The target was pancreatic secretory granule membrane major glycoprotein GP2 from Clupeocephala, represented by a sequence that may cover only one domain.

Target sequence: MWSPLLYFLLIISTGQDCSSANTCYDPCQSYTSLNDSWRSTNNTDQSNVHCDQNLQWQGWYRMFLEGTSVRMPDYCVPIQRCGTHAPMWIDGTHPSIQDKVVQRGVCGSWTSGCCTFRSNPIHIKACPGNYYVYKFVTSNNCFLAYCAGNSFPCYSI

Starting minibinder, 72 residues: QDPLDKEEDYALKRLDYLEKNGATDNNAQSLIDVMQMVIQKFRDAGDYDKARRLQRKREEFIAEHERQKRQQ

A model of the two together, with the target as the first chain:
């Protein structure tokens, strides 16, 4: 049913960034490190807020906190965390390696709910070595920023 | 408490903080955008008195921040 060439092309064409015409690359091998400690889900400092308004995102990013590879939260983050007013988090689950590149909605938490703000979706890829890379999109509002961190403390459970 | 009143309270507390401690361009721009969002929600809800009051505060903050930038 499937030719060997078609299987080969499907494998090559999935999990790669081909947004440039006739140019594909594996974002797991070619990404920019995002080392902004202020993006931490544990950061509640509101004396100097940040936002991702009009950032010129270029290609794919891998997030780090204090030299440790981290991921975006895929659960609701309370307001006034991640160095911003309305923290941005992934509406959905992170992909598996087999999922290749996926698109996920992005929520921004606010006083009225966890997804009161909805940004344009981002692309995510799971990489060998248990890390993720993200293709972020521009935000028009200076009260939103992408969060970094796998979790914040869950003390009630 | 009304959800829009909570959002206005947030904006007004943030305004008070920045008036007391000074505003960076980043902090100022973020508050300007938050206030505009709340103003529009008041307008959409038909609360034009609250929208106008918050709009005046927003305009005053913008003008004061621009004056402070020119004096630096």
């Amino acid at each position: 049913m499937w030719s060997p060439l078609l299987y080969f092309l499907l494998i090559i064409s999935t999990g790669q960034d081909c947004s440039s015409a006739n140019t594909c690359y594996d974002p797991c091998q070619s990404y920019t490190s995002l080392n902004d400690s202020w993006r931490s889900t544990n950061n509640t400092d509101q004396s100097n807020v940040h936002c991702d308004q009009n950032l010129q995102w270029q290609g794919w990013y891998r997030m780090f906190l204090e030299g440790t590879s981290v991921r975006m939260p895929d659960y609701c983050v309370p307001i006034q965390r991640c160095g911003t007013h309305a923290p941005m988090w992934i509406d959905g689950t992170h992909p598996s390696i087999q999922d290749k590149v996926v698109q996920r909605g992005v929520c921004g938490s606010w006083t009225s709910g966890c997804c009161t703000f909805r940004s344009n979706p981002i692309h995510i890829k799971a990489c060998p070595g248990n890390y993720y890379v993200y293709k972020f999109v521009t935000s028009n509002n200076c009260f939103l920023a992408y969060c970094a961190g796998n979790s914040f403390p869950c003390y009630s459970i | 408490q009304d959800p829009l009143d909570k959002e206005e309270d947030y904006a007004l507390k943030r305004l008070d903080y920045l008036e007391k401690n000074g505003a960076t361009d980043n902090n100022a721009q973020s508050l300007i955008d938050v206030m505009q969002m709340v103003i529009q929600k008041f307008r959409d809800a038909g609360d034009y008195d609250k929208a106008r009051r918050l709009q005046r505060k927003r305009e005053e903050f913008i003008a004061e921040h621009e004056r402070q930038k020119r004096q630096q």

The site lay in the target's loops. It combined a largely polar stretch from Q46 to H50, the rings of H85, W110, F117 and F143, and neighbouring residues including Q80 and C142.

The binder met this site with two helices. On helix 1, E7 hydrogen-bonded to target W110, Y10 lay against target Q80, H85 and W110, and R14 and Y17 reached target Q46 and S47, respectively. On helix 2, N27 and D33 hydrogen-bonded to the target backbone, Q29 and S30 touched target C142, and V34 and M37 rested on the target's aromatic rings.

All structures and binding effects described here were computed, not measured. Each step was made from, and compared with, the best design up to that point, called the parent.

## Step 1: Q29E + V34S

With Q29E + V34S in place, the binder was predicted to bind less well. In the parent, these helix 2 residues had met different parts of the target: Q29 touched C142, and V34 lay against H85, W110 and F143. The variant could not be placed reliably. Serine probably offered the rings too little nonpolar surface, but its effect could not be separated from that of the new charge at position 29.

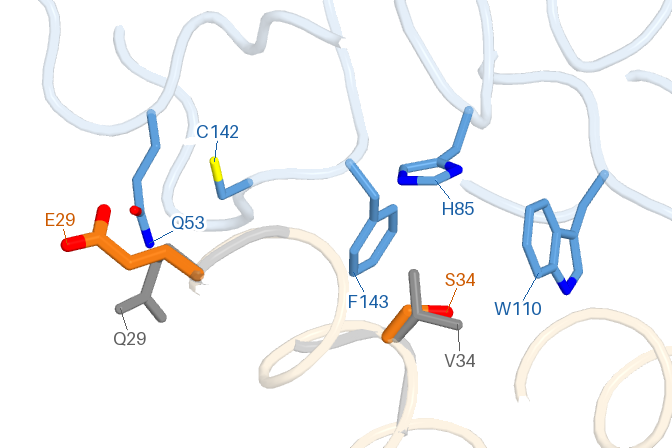
Q29E + V34S overlaid on the parent's pose, with old side chains in gray, new ones in orange and target Q53, H85, W110, C142 and F143 in blue. In every panel, a dashed line is a polar contact in that particular model; the description keeps to bonds found in a majority of the models.

## Step 2: S30Q

The predicted binding outcome for S30Q, relative to the parent, was a loss. S30 on helix 2 had hydrogen-bonded to target H85 and touched C142, whereas the variant had no dependable binding geometry. Glutamine can also form hydrogen bonds, so its greater length was the likelier difficulty.

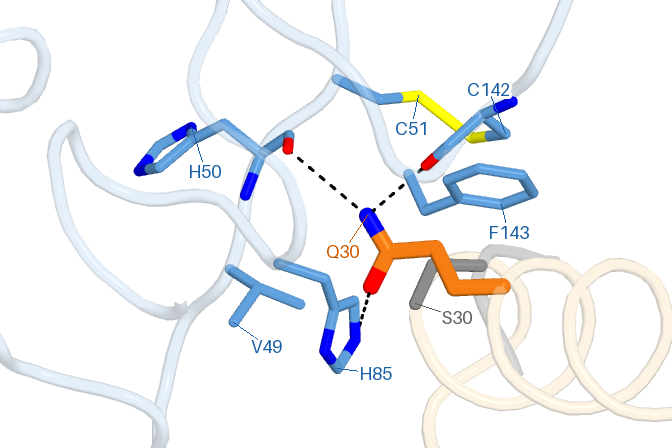
S30Q beside target V49, H50, H85, C142 and F143.

## Step 3: Y10V

Applied to the parent, Y10V was predicted to be detrimental to binding. Y10 on helix 1 had rested against target Q80, H85 and W110 and hydrogen-bonded to H85. The variant's position was uncertain, but valine, lacking both ring and hydroxyl, presumably could not replace those interactions.

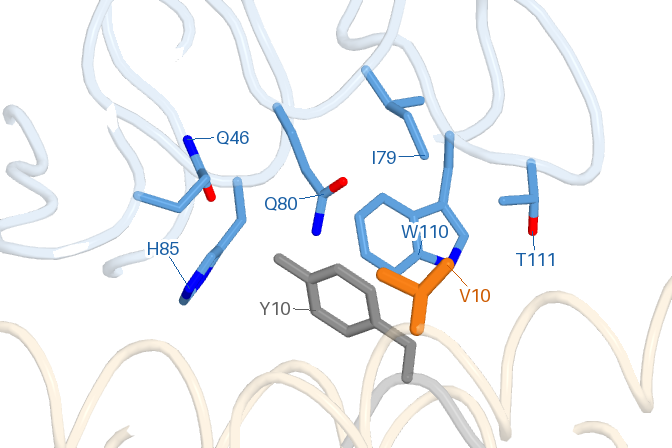
Y10V beside target I79, Q80, H85 and W110.

## Step 4: Y10P + N26D

With Y10P + N26D, the binder was expected to bind more weakly than the parent. Y10 had been well engaged, while N26 on helix 2 only grazed target V49, H50 and C142. No clear binding mode emerged. Proline removed the aromatic ring and may have distorted helix 1, although the added aspartate could also have contributed.

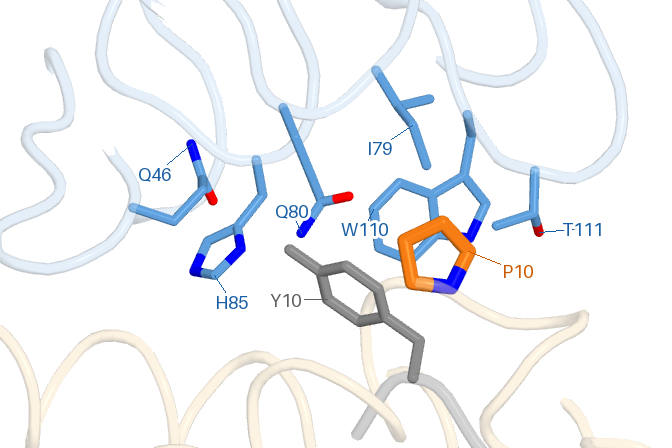
Y10P overlaid on the parent's pose, near target Q80, H85 and W110.

## Step 5: R14G + S30E

For R14G + S30E, the computed outcome was a loss in binding. R14 on helix 1 had hydrogen-bonded to the backbone of target Q46 and touched H85, the hydrogen-bond partner of binder S30. The new contacts could not be established. Glycine may have loosened the helix, and glutamate may have crowded the space that serine occupied.

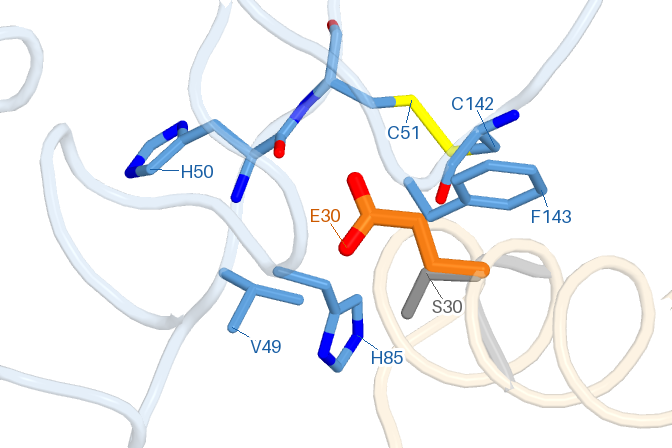
S30E overlaid on the parent's pose, near target V49, H85 and C142.

## Step 6: R14Q

Applied to the parent, R14Q was predicted to be beneficial for binding. Glutamine stayed against target H85 but gave up arginine's contacts with Q46. On helix 2, N27 gained contact with target V49, and S30 exchanged its hydrogen bond to target H85 and its packing against C142 for a hydrogen bond to the C142 backbone. The shorter, neutral side chain may have let the neighbouring helix settle more favorably. This variant became the parent.

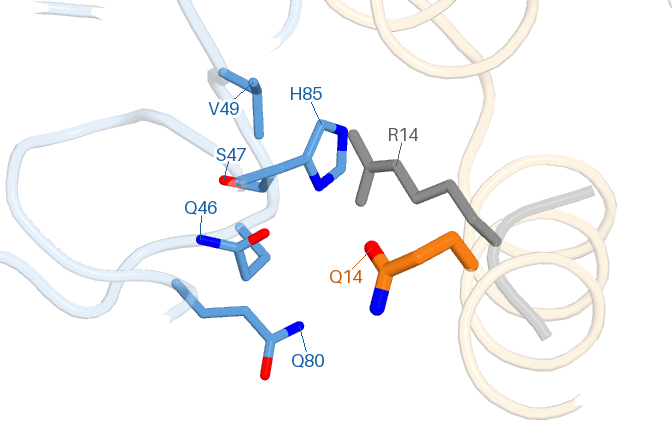
R14Q beside target Q46, S47, V49, Q80 and H85.

## Step 7: L31Q

With L31Q in place, modelled binding was weaker than the parent's. L31 on helix 2 had only brushed target H85, and the variant could not be positioned with confidence. Target contacts did not explain the loss; leucine may have helped hold the binder's own helices together.

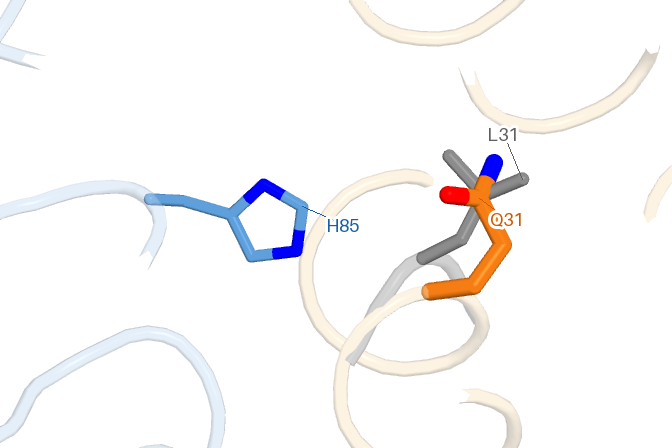
L31Q beside target H85.

## Step 8: D33L

The predicted outcome for D33L was a large loss in binding. D33 on helix 2 had hydrogen-bonded to the backbone of target C142 and lain against C142 and F143. The variant yielded no reliable complex. A leucine side chain cannot accept a hydrogen bond, which suggested that this polar link mattered more than extra hydrophobic surface near F143.

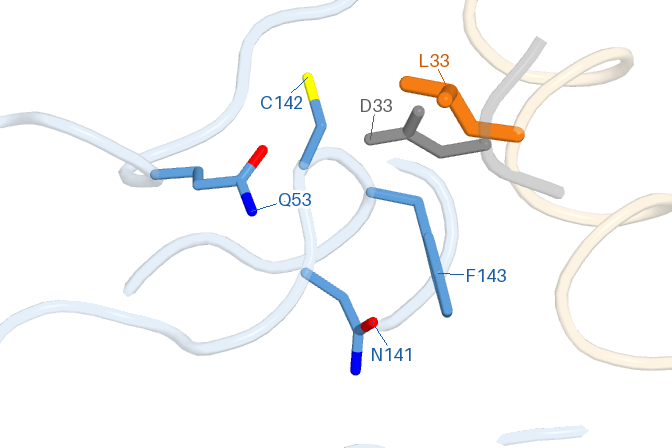
D33L beside target Q53, N141, C142 and F143.

## Step 9: Y10R

Y10R was predicted to be strongly detrimental to binding. In this parent, Y10 contacted target I79, Q80, H85, W110 and T111 and retained its hydrogen bond to H85. Where the arginine variant would sit remained unclear. Taken with Y10V, the result implied that neither a small hydrophobic group nor a long cationic one could stand in for the broad, rigid ring.

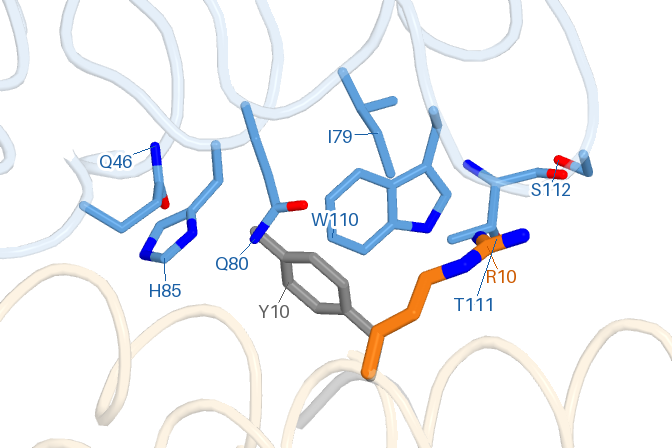
Y10R overlaid on the parent's pose, near target I79, Q80, H85, W110 and T111.

## Step 10: S30Y + D33I

With S30Y + D33I in place, the binder was expected to bind far less well. Both original side chains had hydrogen-bonded to the backbone of target C142, and the variant had no well-defined placement. Tyrosine was probably too bulky and isoleucine lacked a polar group, but their separate effects were not resolved.

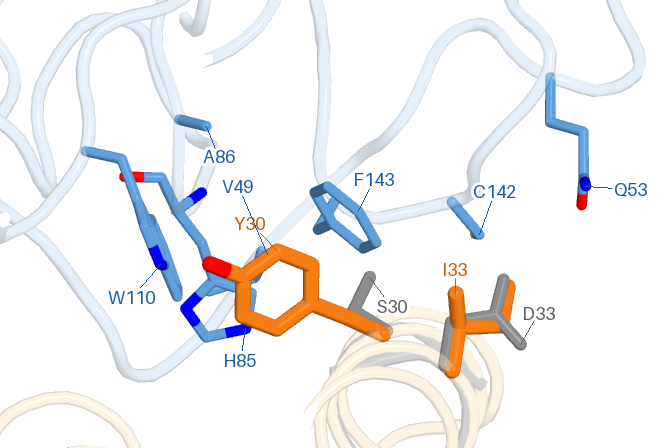
S30Y + D33I overlaid on the parent's pose, near target Q53, H85, C142 and F143.

## Step 11: N27L + D33Y

Against the parent, the computed binding outcome for N27L + D33Y was a large loss. N27, early in helix 2, had hydrogen-bonded to the backbone of target S47 and V49, while D33 engaged that of C142. No trustworthy arrangement was found for the variant. Replacing both short polar side chains plausibly released the helix from both target loops.

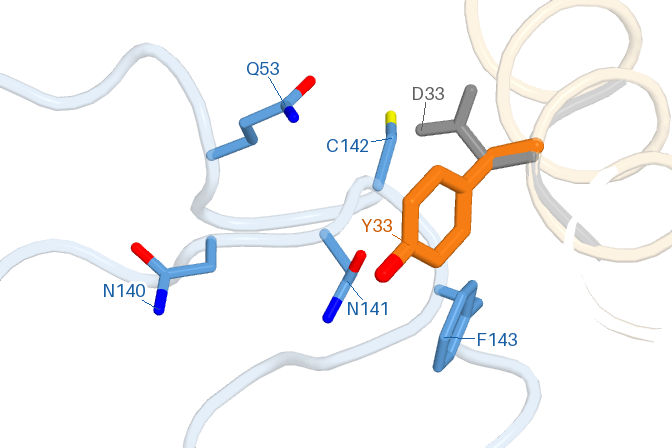
D33Y overlaid on the parent's pose, near target Q53, N141, C142 and F143.

## Step 12: E19L + D47R

Applied together, E19L + D47R were predicted to benefit binding. Neither binder position 19, on helix 1, nor position 47, in a loop, made persistent contact with the target before or after mutation. Elsewhere, Y10 gained a hydrogen bond to target Q80. The pair may have acted indirectly through the binder's charge or helix stability, and neither could be credited alone. Both were carried forward with R14Q.

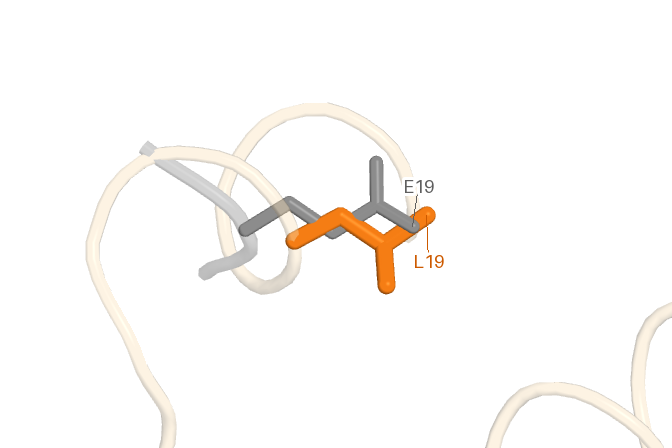
E19L, with no target residue near enough to be shown.

## Step 13: E7K

With E7K in place, predicted binding was much weaker. E7 on helix 1 had lain against target W110 and hydrogen-bonded to it; the variant's contacts could not be assigned. Glutamate can accept a hydrogen bond from the tryptophan ring NH, whereas charged lysine cannot, offering a likely explanation.

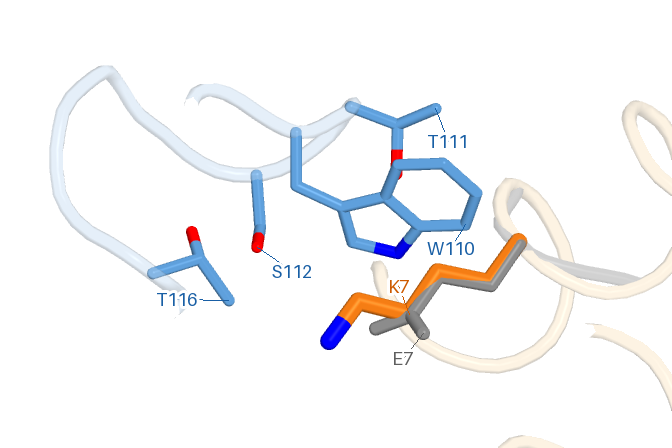
E7K overlaid on the parent's pose, near target W110, T111, S112 and T116.

## Step 14: N27Q

The modelled binding outcome for N27Q was a loss. Asparagine had hydrogen-bonded to the backbone of target S47 and V49 and touched N48 and V49. Glutamine still touched V49 but bonded to the Q46 backbone instead. The extra methylene apparently moved the amide out of register with its original partners.

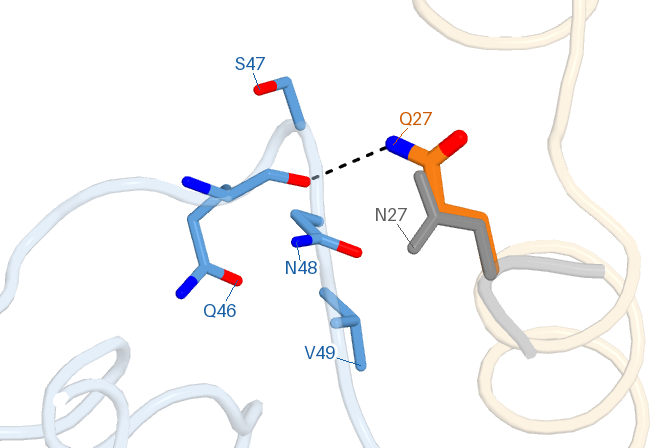
N27Q beside target Q46, S47, N48 and V49.

## Step 15: V34I

Applied to the parent, V34I was predicted to be highly beneficial for binding. Isoleucine met the same target residues as valine, H85, W110 and F143, and its additional carbon probably filled the space between their rings more completely. Farther away, binder loop residue T24 gained packing and a hydrogen bond with target N48, and binder N26 bonded to the backbone of target V49. V34I was retained in the new parent.

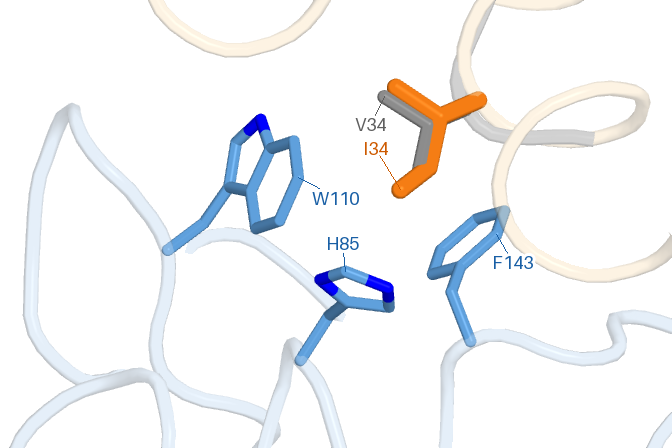
V34I beside target H85, W110 and F143.

## Step 16: S30M

With S30M in place, the binder was expected to bind less well. Serine had hydrogen-bonded to the backbone of target C142, whereas methionine lay against W110, F117 and F143 in a different binding orientation. As with S30Q, a longer side chain seemed not to fit the original arrangement, and the new hydrophobic contacts apparently did not compensate.

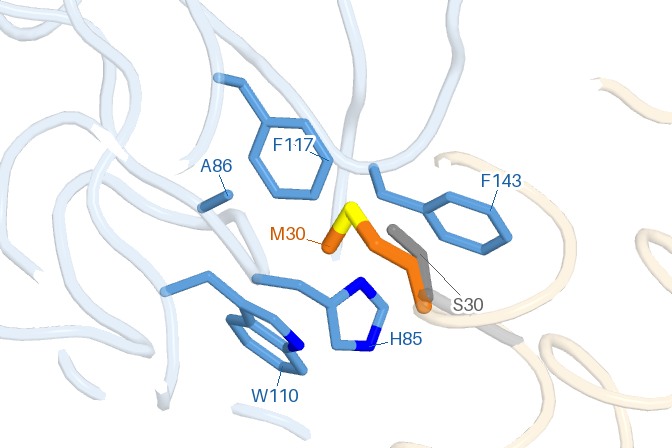
S30M with the parent overlaid on the new pose, near target H85, W110, F117 and F143.

## Step 17: N27Q

For N27Q, now in the parent carrying I34, the predicted binding outcome was a large loss. Glutamine kept none of asparagine's interactions with target S47, N48 and V49 and found no lasting replacement. The binder shifted, separating its T24 from target N48 and its Y10 from target I79. The penalty exceeded that in step 14, perhaps because more of the interface now depended on alignment with this loop.

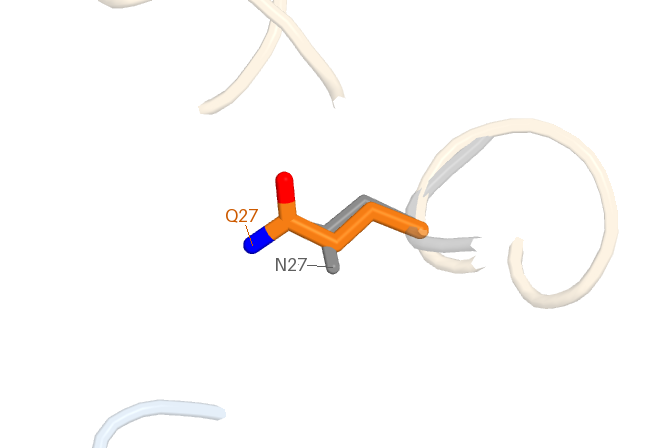
N27Q with the parent overlaid on the new pose and no target residue near enough to be shown.

## Step 18: Y10Q + D33V

Y10Q + D33V was predicted to be strongly detrimental to binding. In the parent, Y10 hydrogen-bonded to target Q80 and H85, and D33 to target Q53 and the C142 backbone. The variant could not be reliably located on the target. Earlier single mutations suggested that losing either the ring or the carboxylate could have contributed.

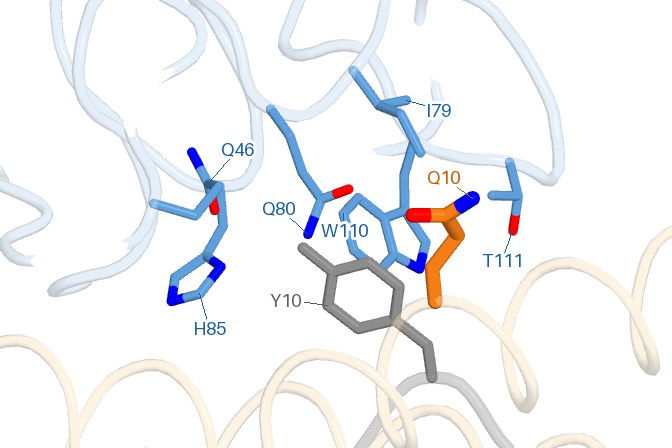
Y10Q beside target I79, Q80, H85, W110 and T111.

## The best design and the target's preferences

The best design was that of step 15, carrying R14Q + E19L + V34I + D47R. It was predicted to bind far better than the starting design, and its interface was modelled with confidence.

Final sequence: QDPLDKEEDYALKQLDYLLKNGATDNNAQSLIDIMQMVIQKFRDAGRYDKARRLQRKREEFIAEHERQKRQQ

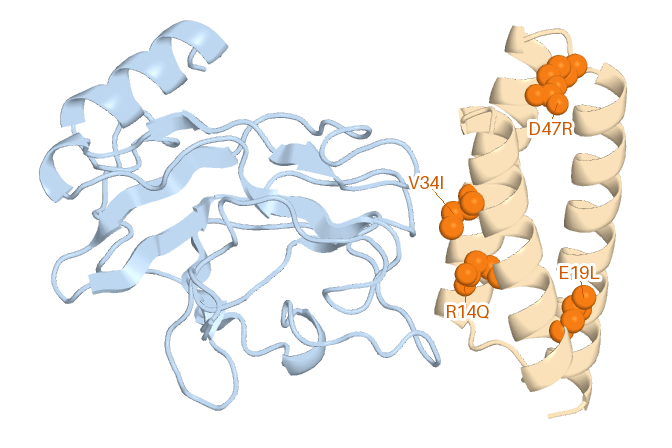
The final complex, with the target in pale blue, the binder in pale orange and side chains that differ from the start as orange spheres.

The predictions favored close packing against the target's aromatic rings. Binder position 10 was best served by tyrosine, which lay against target H85 and W110 while hydrogen-bonding to Q80 and H85. Position 34 favored isoleucine over valine against target H85, W110 and F143. Binder M37 extended this hydrophobic surface to target F117, although it was never varied. Glutamate was preferred to lysine at position 7, beside target W110, and glutamine to arginine at position 14, beside target H85.

Along the target's loop backbones, the predictions favored short polar side chains: binder N27 for target S47 and V49, and binder S30 and D33 for target C142, with support from binder T24 and N26. Away from the interface, L19 and R47 were favored as a pair, for reasons that remained unclear. The changes to avoid, on these predictions, were lengthening the side chain at position 27 or 30, making position 33 hydrophobic, removing the ring at position 10, reversing the charge at position 7, and exchanging L31 for polar glutamine.